User: The most distinctive residue of this site is a tryptophan, set on a helix that runs alongside a sheet. The target is a NIPSNAP domain-containing protein from Myxococcia, possibly just one domain of it, and the design is an 88-residue minibinder.

Target sequence: MADSGLLIGWDKVAAGRESHAVELWGEMLVYLRRLHAEGILDRFEPVLLGAHGGHLNGFVLVWGSLEHLEQLRNSEEFLLFNVRAQKTLDGFAVIRAHFGDEAAKILRLYGTA

Starting binder: MSREEYKKLLVEELKLEEEDAEKLLDAFEKFGEENGVSLEELFNDFLFFALTIKATVPDPEKAAREIKELAEVVSREMEEYLEEKEES

How should I read the comparisons?

Expert: Every structure and binding change here is a computer prediction, not an experimental observation. Each mutant carries substitutions in the binder and is compared with the parent, the best design up to that point.

User: Would F31D be a stronger or a weaker candidate for binding?

Expert: Weaker, by prediction. Phe31, on the binder's second helix, lies against the target's Arg33 and Arg34. Aspartate might seem a natural partner for arginines, but it makes no lasting contact, and the binder's Phe48 also loses the target's Trp10. A broad ring probably covers these long side chains better than a short acid can.

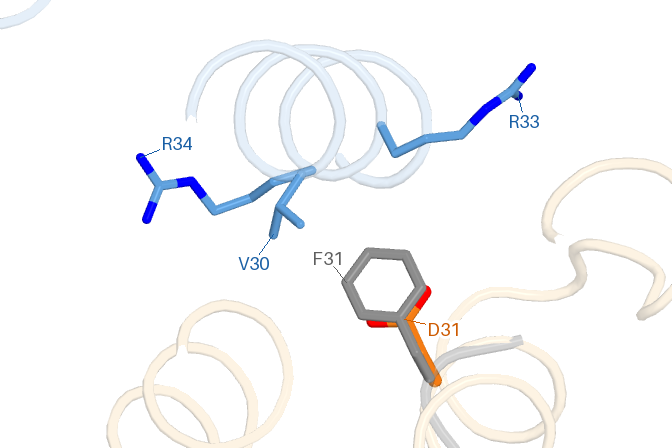
F31D near the target's Val30, Arg33 and Arg34, with the old side chain gray, the new one orange and target residues blue. Here and below, any dashes link polar atoms that lie close in one sampled model; the text counts only contacts that most of the models share.

User: Is F49W predicted to improve on the parent?

Expert: No, it is a large step backward. Phe49, on the binder's third helix, nestles against the target's Trp25, Met28 and Leu29. With tryptophan there is no reliable model of the complex, so its contacts are unknown. The larger ring may simply not fit.

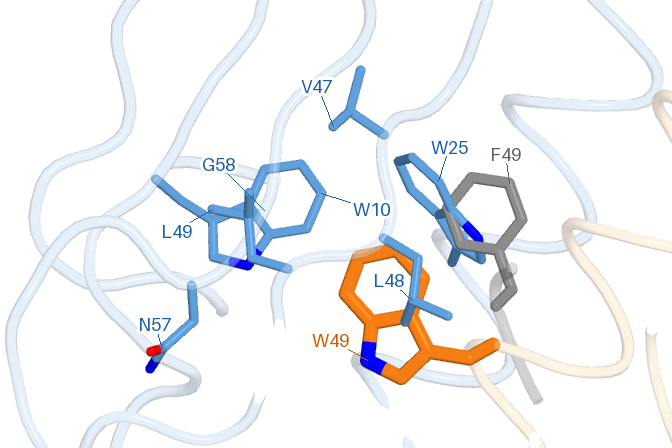
F49W with target residues including Trp10, Trp25, Val47 and Leu48.

User: Should F49M go into an affinity-maturation round?

Expert: No, it is expected to undermine binding. Methionine still touches the target's Trp25 and Leu29 but gives up Met28. Together with the tryptophan result, this suggests a hydrophobic spot that suits the size and flat shape of phenylalanine.

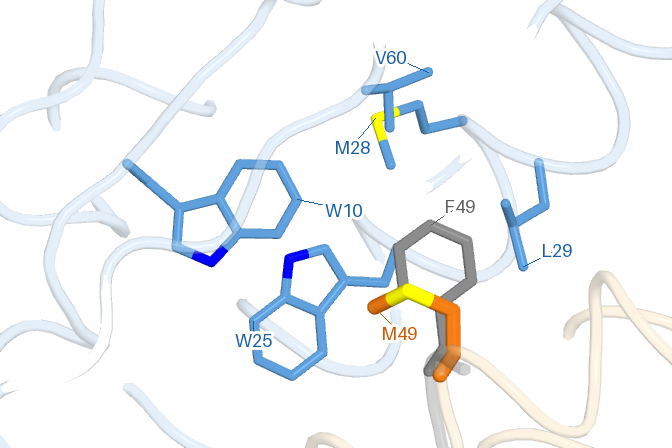
F49M beside the target's Trp25, Met28 and Leu29.

User: Does T56Q lose affinity for the target?

Expert: No, it gains predicted affinity and becomes the parent. Thr56, late in the binder's third helix, touches only the target's Val13. Glutamine keeps that contact, reaches Lys12 and hydrogen-bonds to the Val13 backbone, so its longer reach and amide tip probably help. Elsewhere, the binder's Lys62 forms a salt bridge with the target's Glu18, and the binder's Glu66 a hydrogen bond with Ser19.

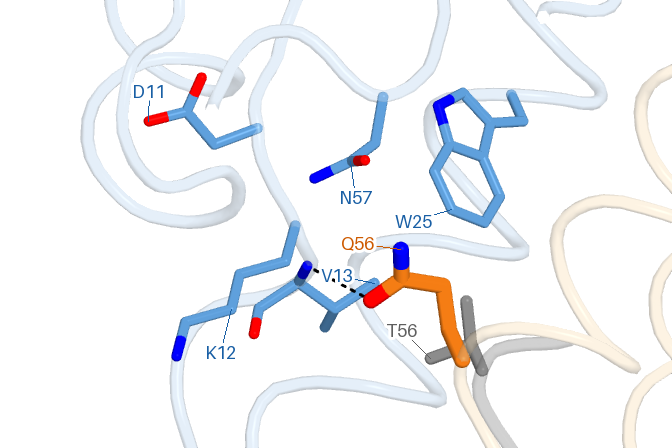
T56Q near the target's Lys12, Val13 and Trp25.

User: Does V74Y represent an improvement in binding?

Expert: No, the prediction is a severe regression. Val74, on the binder's fourth helix, rests on the target's Gly26, where the absence of a side chain lets the helices approach closely. Tyrosine contacts Leu29 and Val30 instead, and is probably too bulky for that close fit.

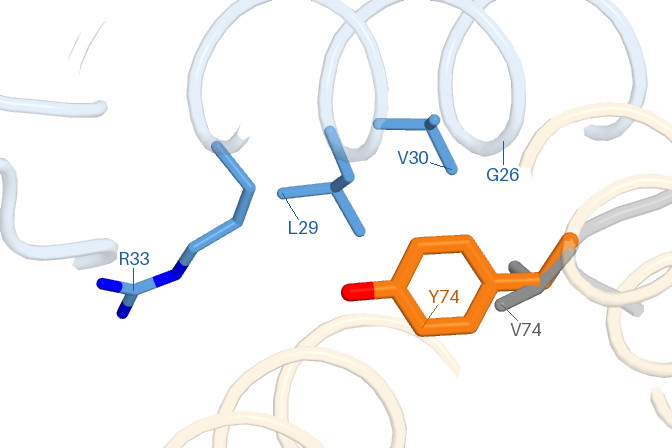
V74Y facing the target's Gly26, Leu29 and Val30.

User: Is D45E+V73K a stronger binder than the parent?

Expert: No, it is computed to be much weaker. On the binder's third helix, Glu45 keeps the aspartate's salt bridge to the target's Arg33 and its contacts with Leu29 and Phe44, adding Pro46. On the fourth, Lys73 stays against the target's Glu23 and Gly26 and forms salt bridges with Glu23 and Glu27. However, the binder's Glu69 and Glu77 lose their packing on the target's Val22 and Glu27, respectively. This pair alone cannot show which substitution is responsible.

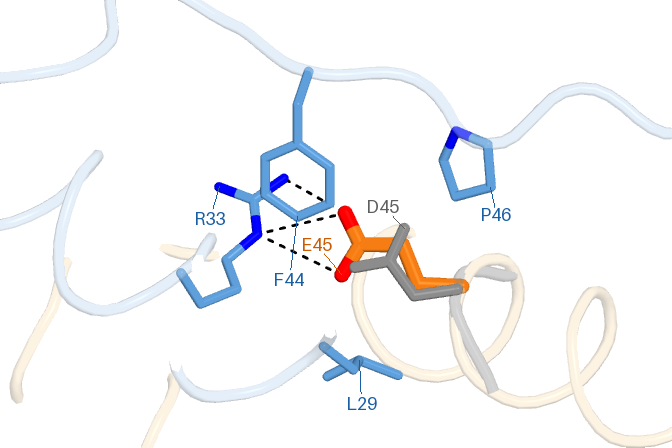
D45E among the target's Leu29, Arg33, Phe44 and Pro46.

User: Would A55R+V57T make a stronger or a weaker candidate?

Expert: Stronger, the model says, and both substitutions carry forward into the new parent. Ala55, on the binder's third helix, has no steady partner, whereas arginine reaches a target loop and hydrogen-bonds to the Leu49 backbone. In the binder's adjoining loop, Val57 only grazes the target's Glu18, and threonine makes no stable contact.

The binder's Leu51 also settles against the target's Leu48, while the recently gained contacts with Lys12, Glu18 and Ser19 disappear. The new backbone bond is a plausible cause of the gain, but neither substitution is tested alone.

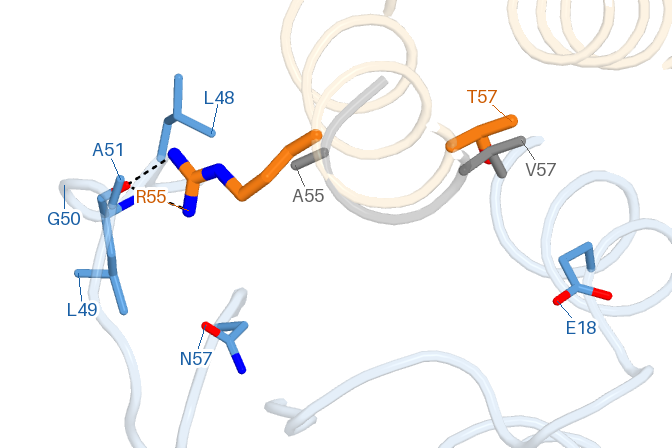
A55R+V57T with target residues including Glu18, Leu48, Leu49 and Gly50.

User: Is V74S predicted to be an improvement?

Expert: No, it is a major setback. In this parent, the binder's Val74 sits against the target's Gly26 and Val30. Serine merely brushes those two and Leu29, and the binder's Gln56 loses the target's Val13. Since tyrosine also fares badly, the position seems to need a compact hydrophobic group that fills the gap without crowding it.

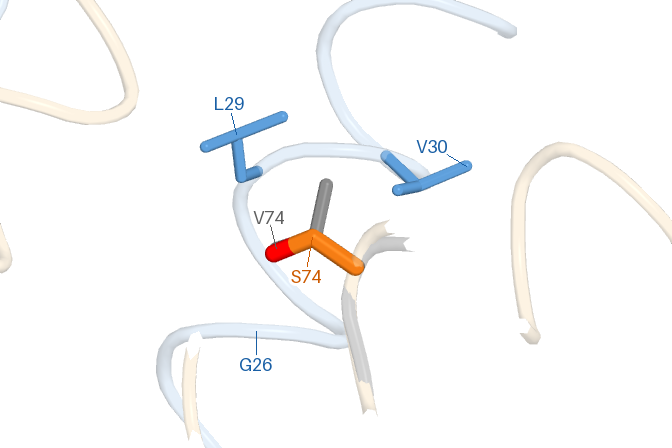
V74S opposite the target's Gly26, Leu29 and Val30.

User: Should N35V+T52L go into the maturation round?

Expert: It is optional, as predicted binding is about the same, and the parent stays. Val35, on the binder's second helix, touches the target's Ala37 just as asparagine does. Leu52, on the third, keeps threonine's contact with the target's Trp25 and adds Trp10, but the extra hydrophobic contact brings the pair no net gain.

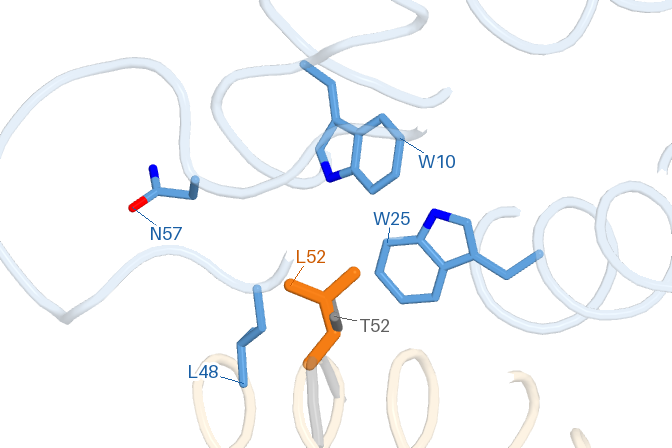
T52L near the target's Trp10, Trp25 and Leu48.

User: Does A21V+N35V lose affinity?

Expert: No, modelled affinity is preserved, though not improved. Position 21, on the binder's second helix, has no regular contact with the target as either alanine or valine. Val35 again takes over asparagine's contact with the target's Ala37, leaving the interface essentially unchanged.

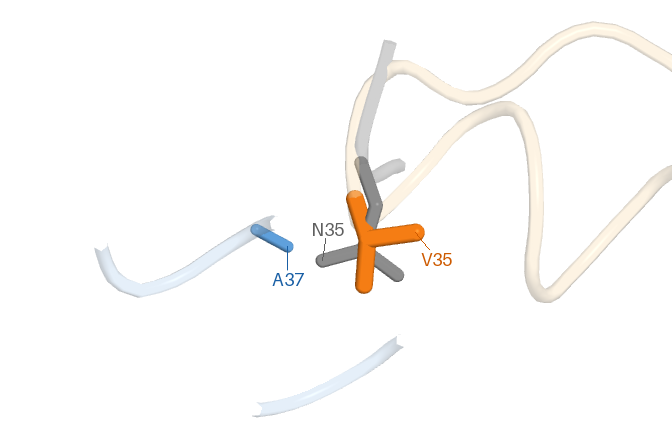
N35V next to the target's Ala37.

User: Does E66Y improve binding?

Expert: No, it is predicted to be neither better nor worse. Glu66, on the binder's fourth helix, leans on the target's Val22. Tyrosine does too and also reaches Glu18, while the binder's Gln56 regains the target's Lys12. These additions may be too peripheral to matter.

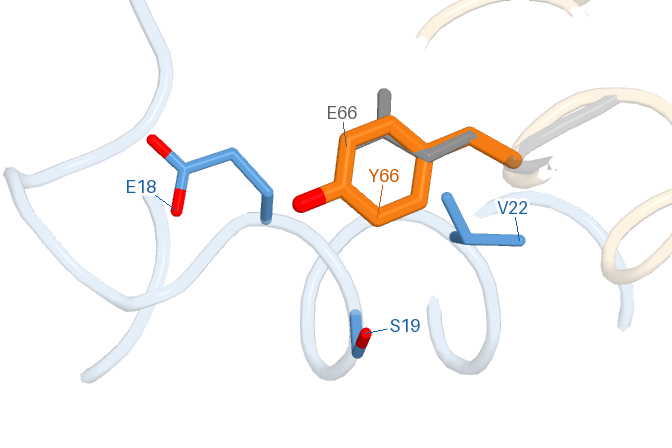
E66Y beside the target's Glu18, Ser19 and Val22.

User: Is N35V on its own a stronger binder than the parent?

Expert: No, it is computed to be equivalent. Either side chain touches the target's Ala37, so this spot appears indifferent to the choice between a small amide and a small hydrophobic group.

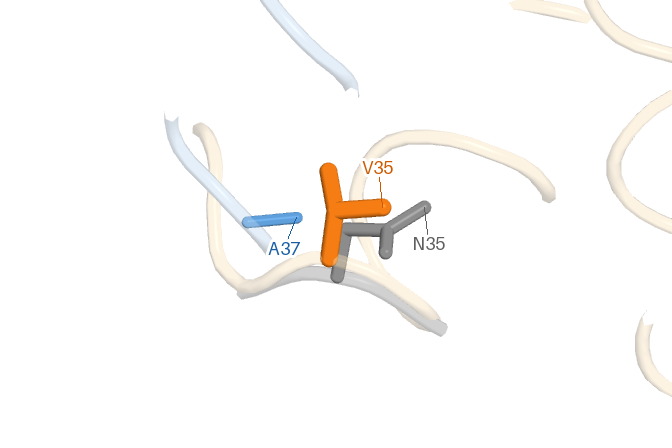
N35V and the target's Ala37.

User: Would V73K alone be a stronger or a weaker candidate?

Expert: Weaker, according to the prediction. Lysine keeps valine's contacts with the target's Glu23 and Gly26 and forms salt bridges to Glu23 and Glu27, and the binder's Phe31 regains the target's Arg34. Yet the binder's Glu69 and Glu77 again lose their packing on the target's Val22 and Glu27. Exposed salt bridges compete with water, and these probably do not repay the disturbance along the helix.

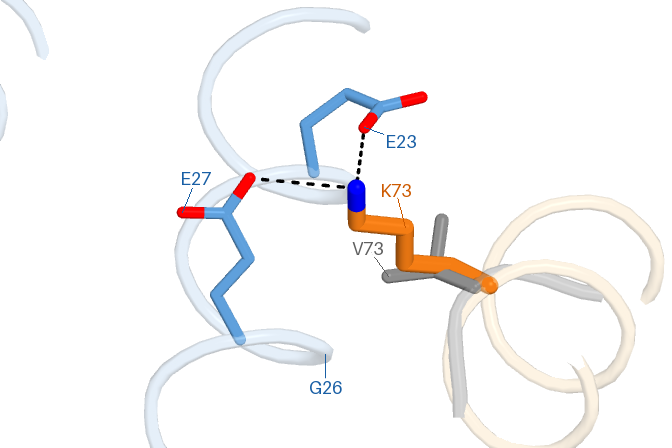
V73K facing the target's Glu23, Gly26 and Glu27.

User: Is L70Q+M78W predicted to improve on the parent?

Expert: No, it falls far behind. On the binder's fourth helix, Leu70 covers the target's Val22 and Trp25, and Met78 meets Val30. The mutant yields no trustworthy bound arrangement. A polar amide on a hydrophobic patch could be responsible, as could the bulk of tryptophan, but their effects cannot be separated.

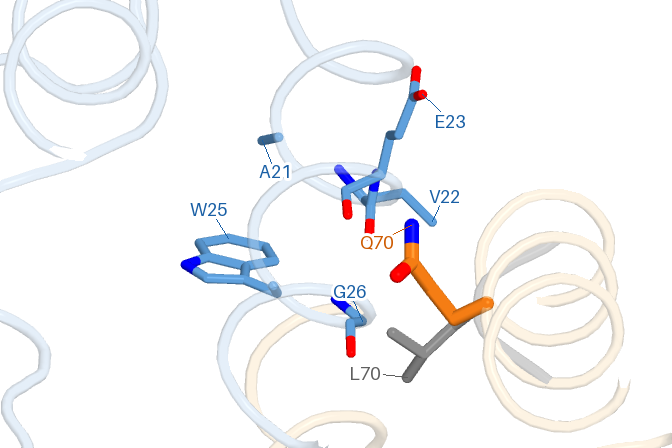
L70Q, with the mutant overlaid on the parent's pose, near the target's Val22, Trp25 and Gly26.

User: Should E66N go into the maturation round?

Expert: It is optional, since modelled binding is essentially unaffected, and the parent is kept. Asparagine touches the target's Val22 as glutamate does. With tyrosine also tolerated, the binder's position 66 seems to need neither a charge nor a particular size.

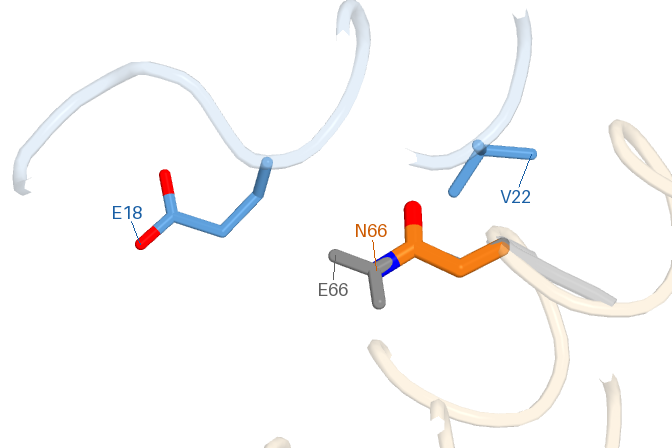
E66N near the target's Glu18 and Val22.

User: Does D45E+V73K lose affinity on the current parent?

Expert: Yes, a great deal of predicted affinity is lost. The binder's Glu45 retains the salt bridge and adds packing on the target's Arg33 and Pro46. Lys73 again pairs with the target's Glu23 and Glu27, while the binder's Glu69 and Glu77 lose the same packing as before. V73K alone costs less on this parent, so D45E appears to add harm, at least alongside the lysine. Its contacts do not explain why.

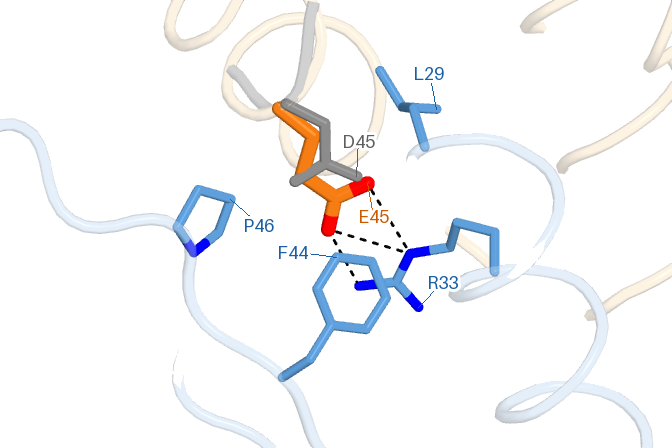
D45E with the target's Leu29, Arg33, Phe44 and Pro46.

User: Does E77D represent an improvement in binding?

Expert: No, it is a predicted regression. Glu77, on the binder's fourth helix, lies against the target's Glu27 and Val30, despite sharing Glu27's negative charge. Aspartate keeps Val30 but no longer rests on Glu27, although the charges remain close. Shortening the side chain probably sacrifices packing without relieving the repulsion.

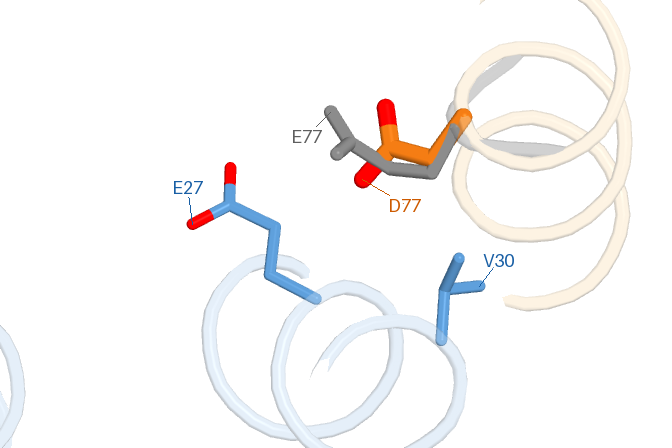
E77D beside the target's Glu27 and Val30.

User: Which design is best overall, and what does this target want from a binder?

Expert: The best is A55R+T56Q+V57T, which is predicted to bind far better than the starting design and has a confidently modelled interface.

Final binder: MSREEYKKLLVEELKLEEEDAEKLLDAFEKFGEENGVSLEELFNDFLFFALTIKRQTPDPEKAAREIKELAEVVSREMEEYLEEKEES

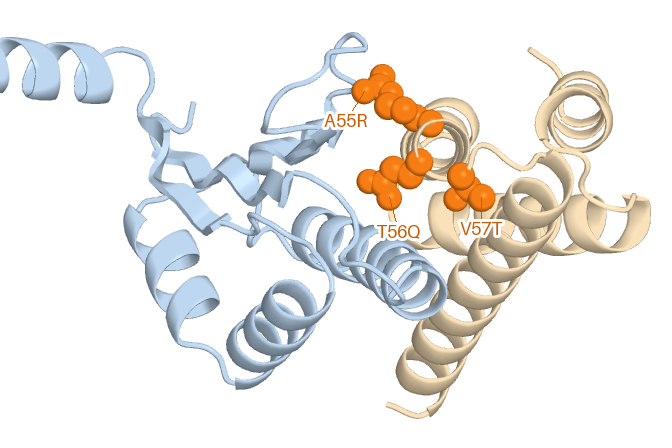
The whole final complex, with the target pale blue, the binder pale orange and side chains that differ from the start as orange spheres.

The predictions favor a closely fitted hydrophobic core around the target's Trp25. The binder's Phe49, Thr52, Ile53 and Leu70 surround that ring, while its Phe48 covers the target's Trp10 and the strand at Pro46 and Val47. Phenylalanine is preferred at binder position 49, and compact valines at 73 and 74, opposite the target's Gly26.

Around that core, they favor keeping the binder's Phe31 and Asp45 against the target's Arg33, and the binder's Glu77 at full length. The gains come at the end of the binder's third helix, where long polar side chains reach target loops: Gln56 against Val13, and Arg55, introduced together with Thr57, at the Leu49 backbone. Binder positions 35 and 66 tolerate the alternatives tried.

The predictions argue against resizing binder residues 49 or 74, against L70Q+M78W, and against lysine at 73, especially with glutamate at 45. On this surface, extra salt bridges do not appear to make up for lost packing.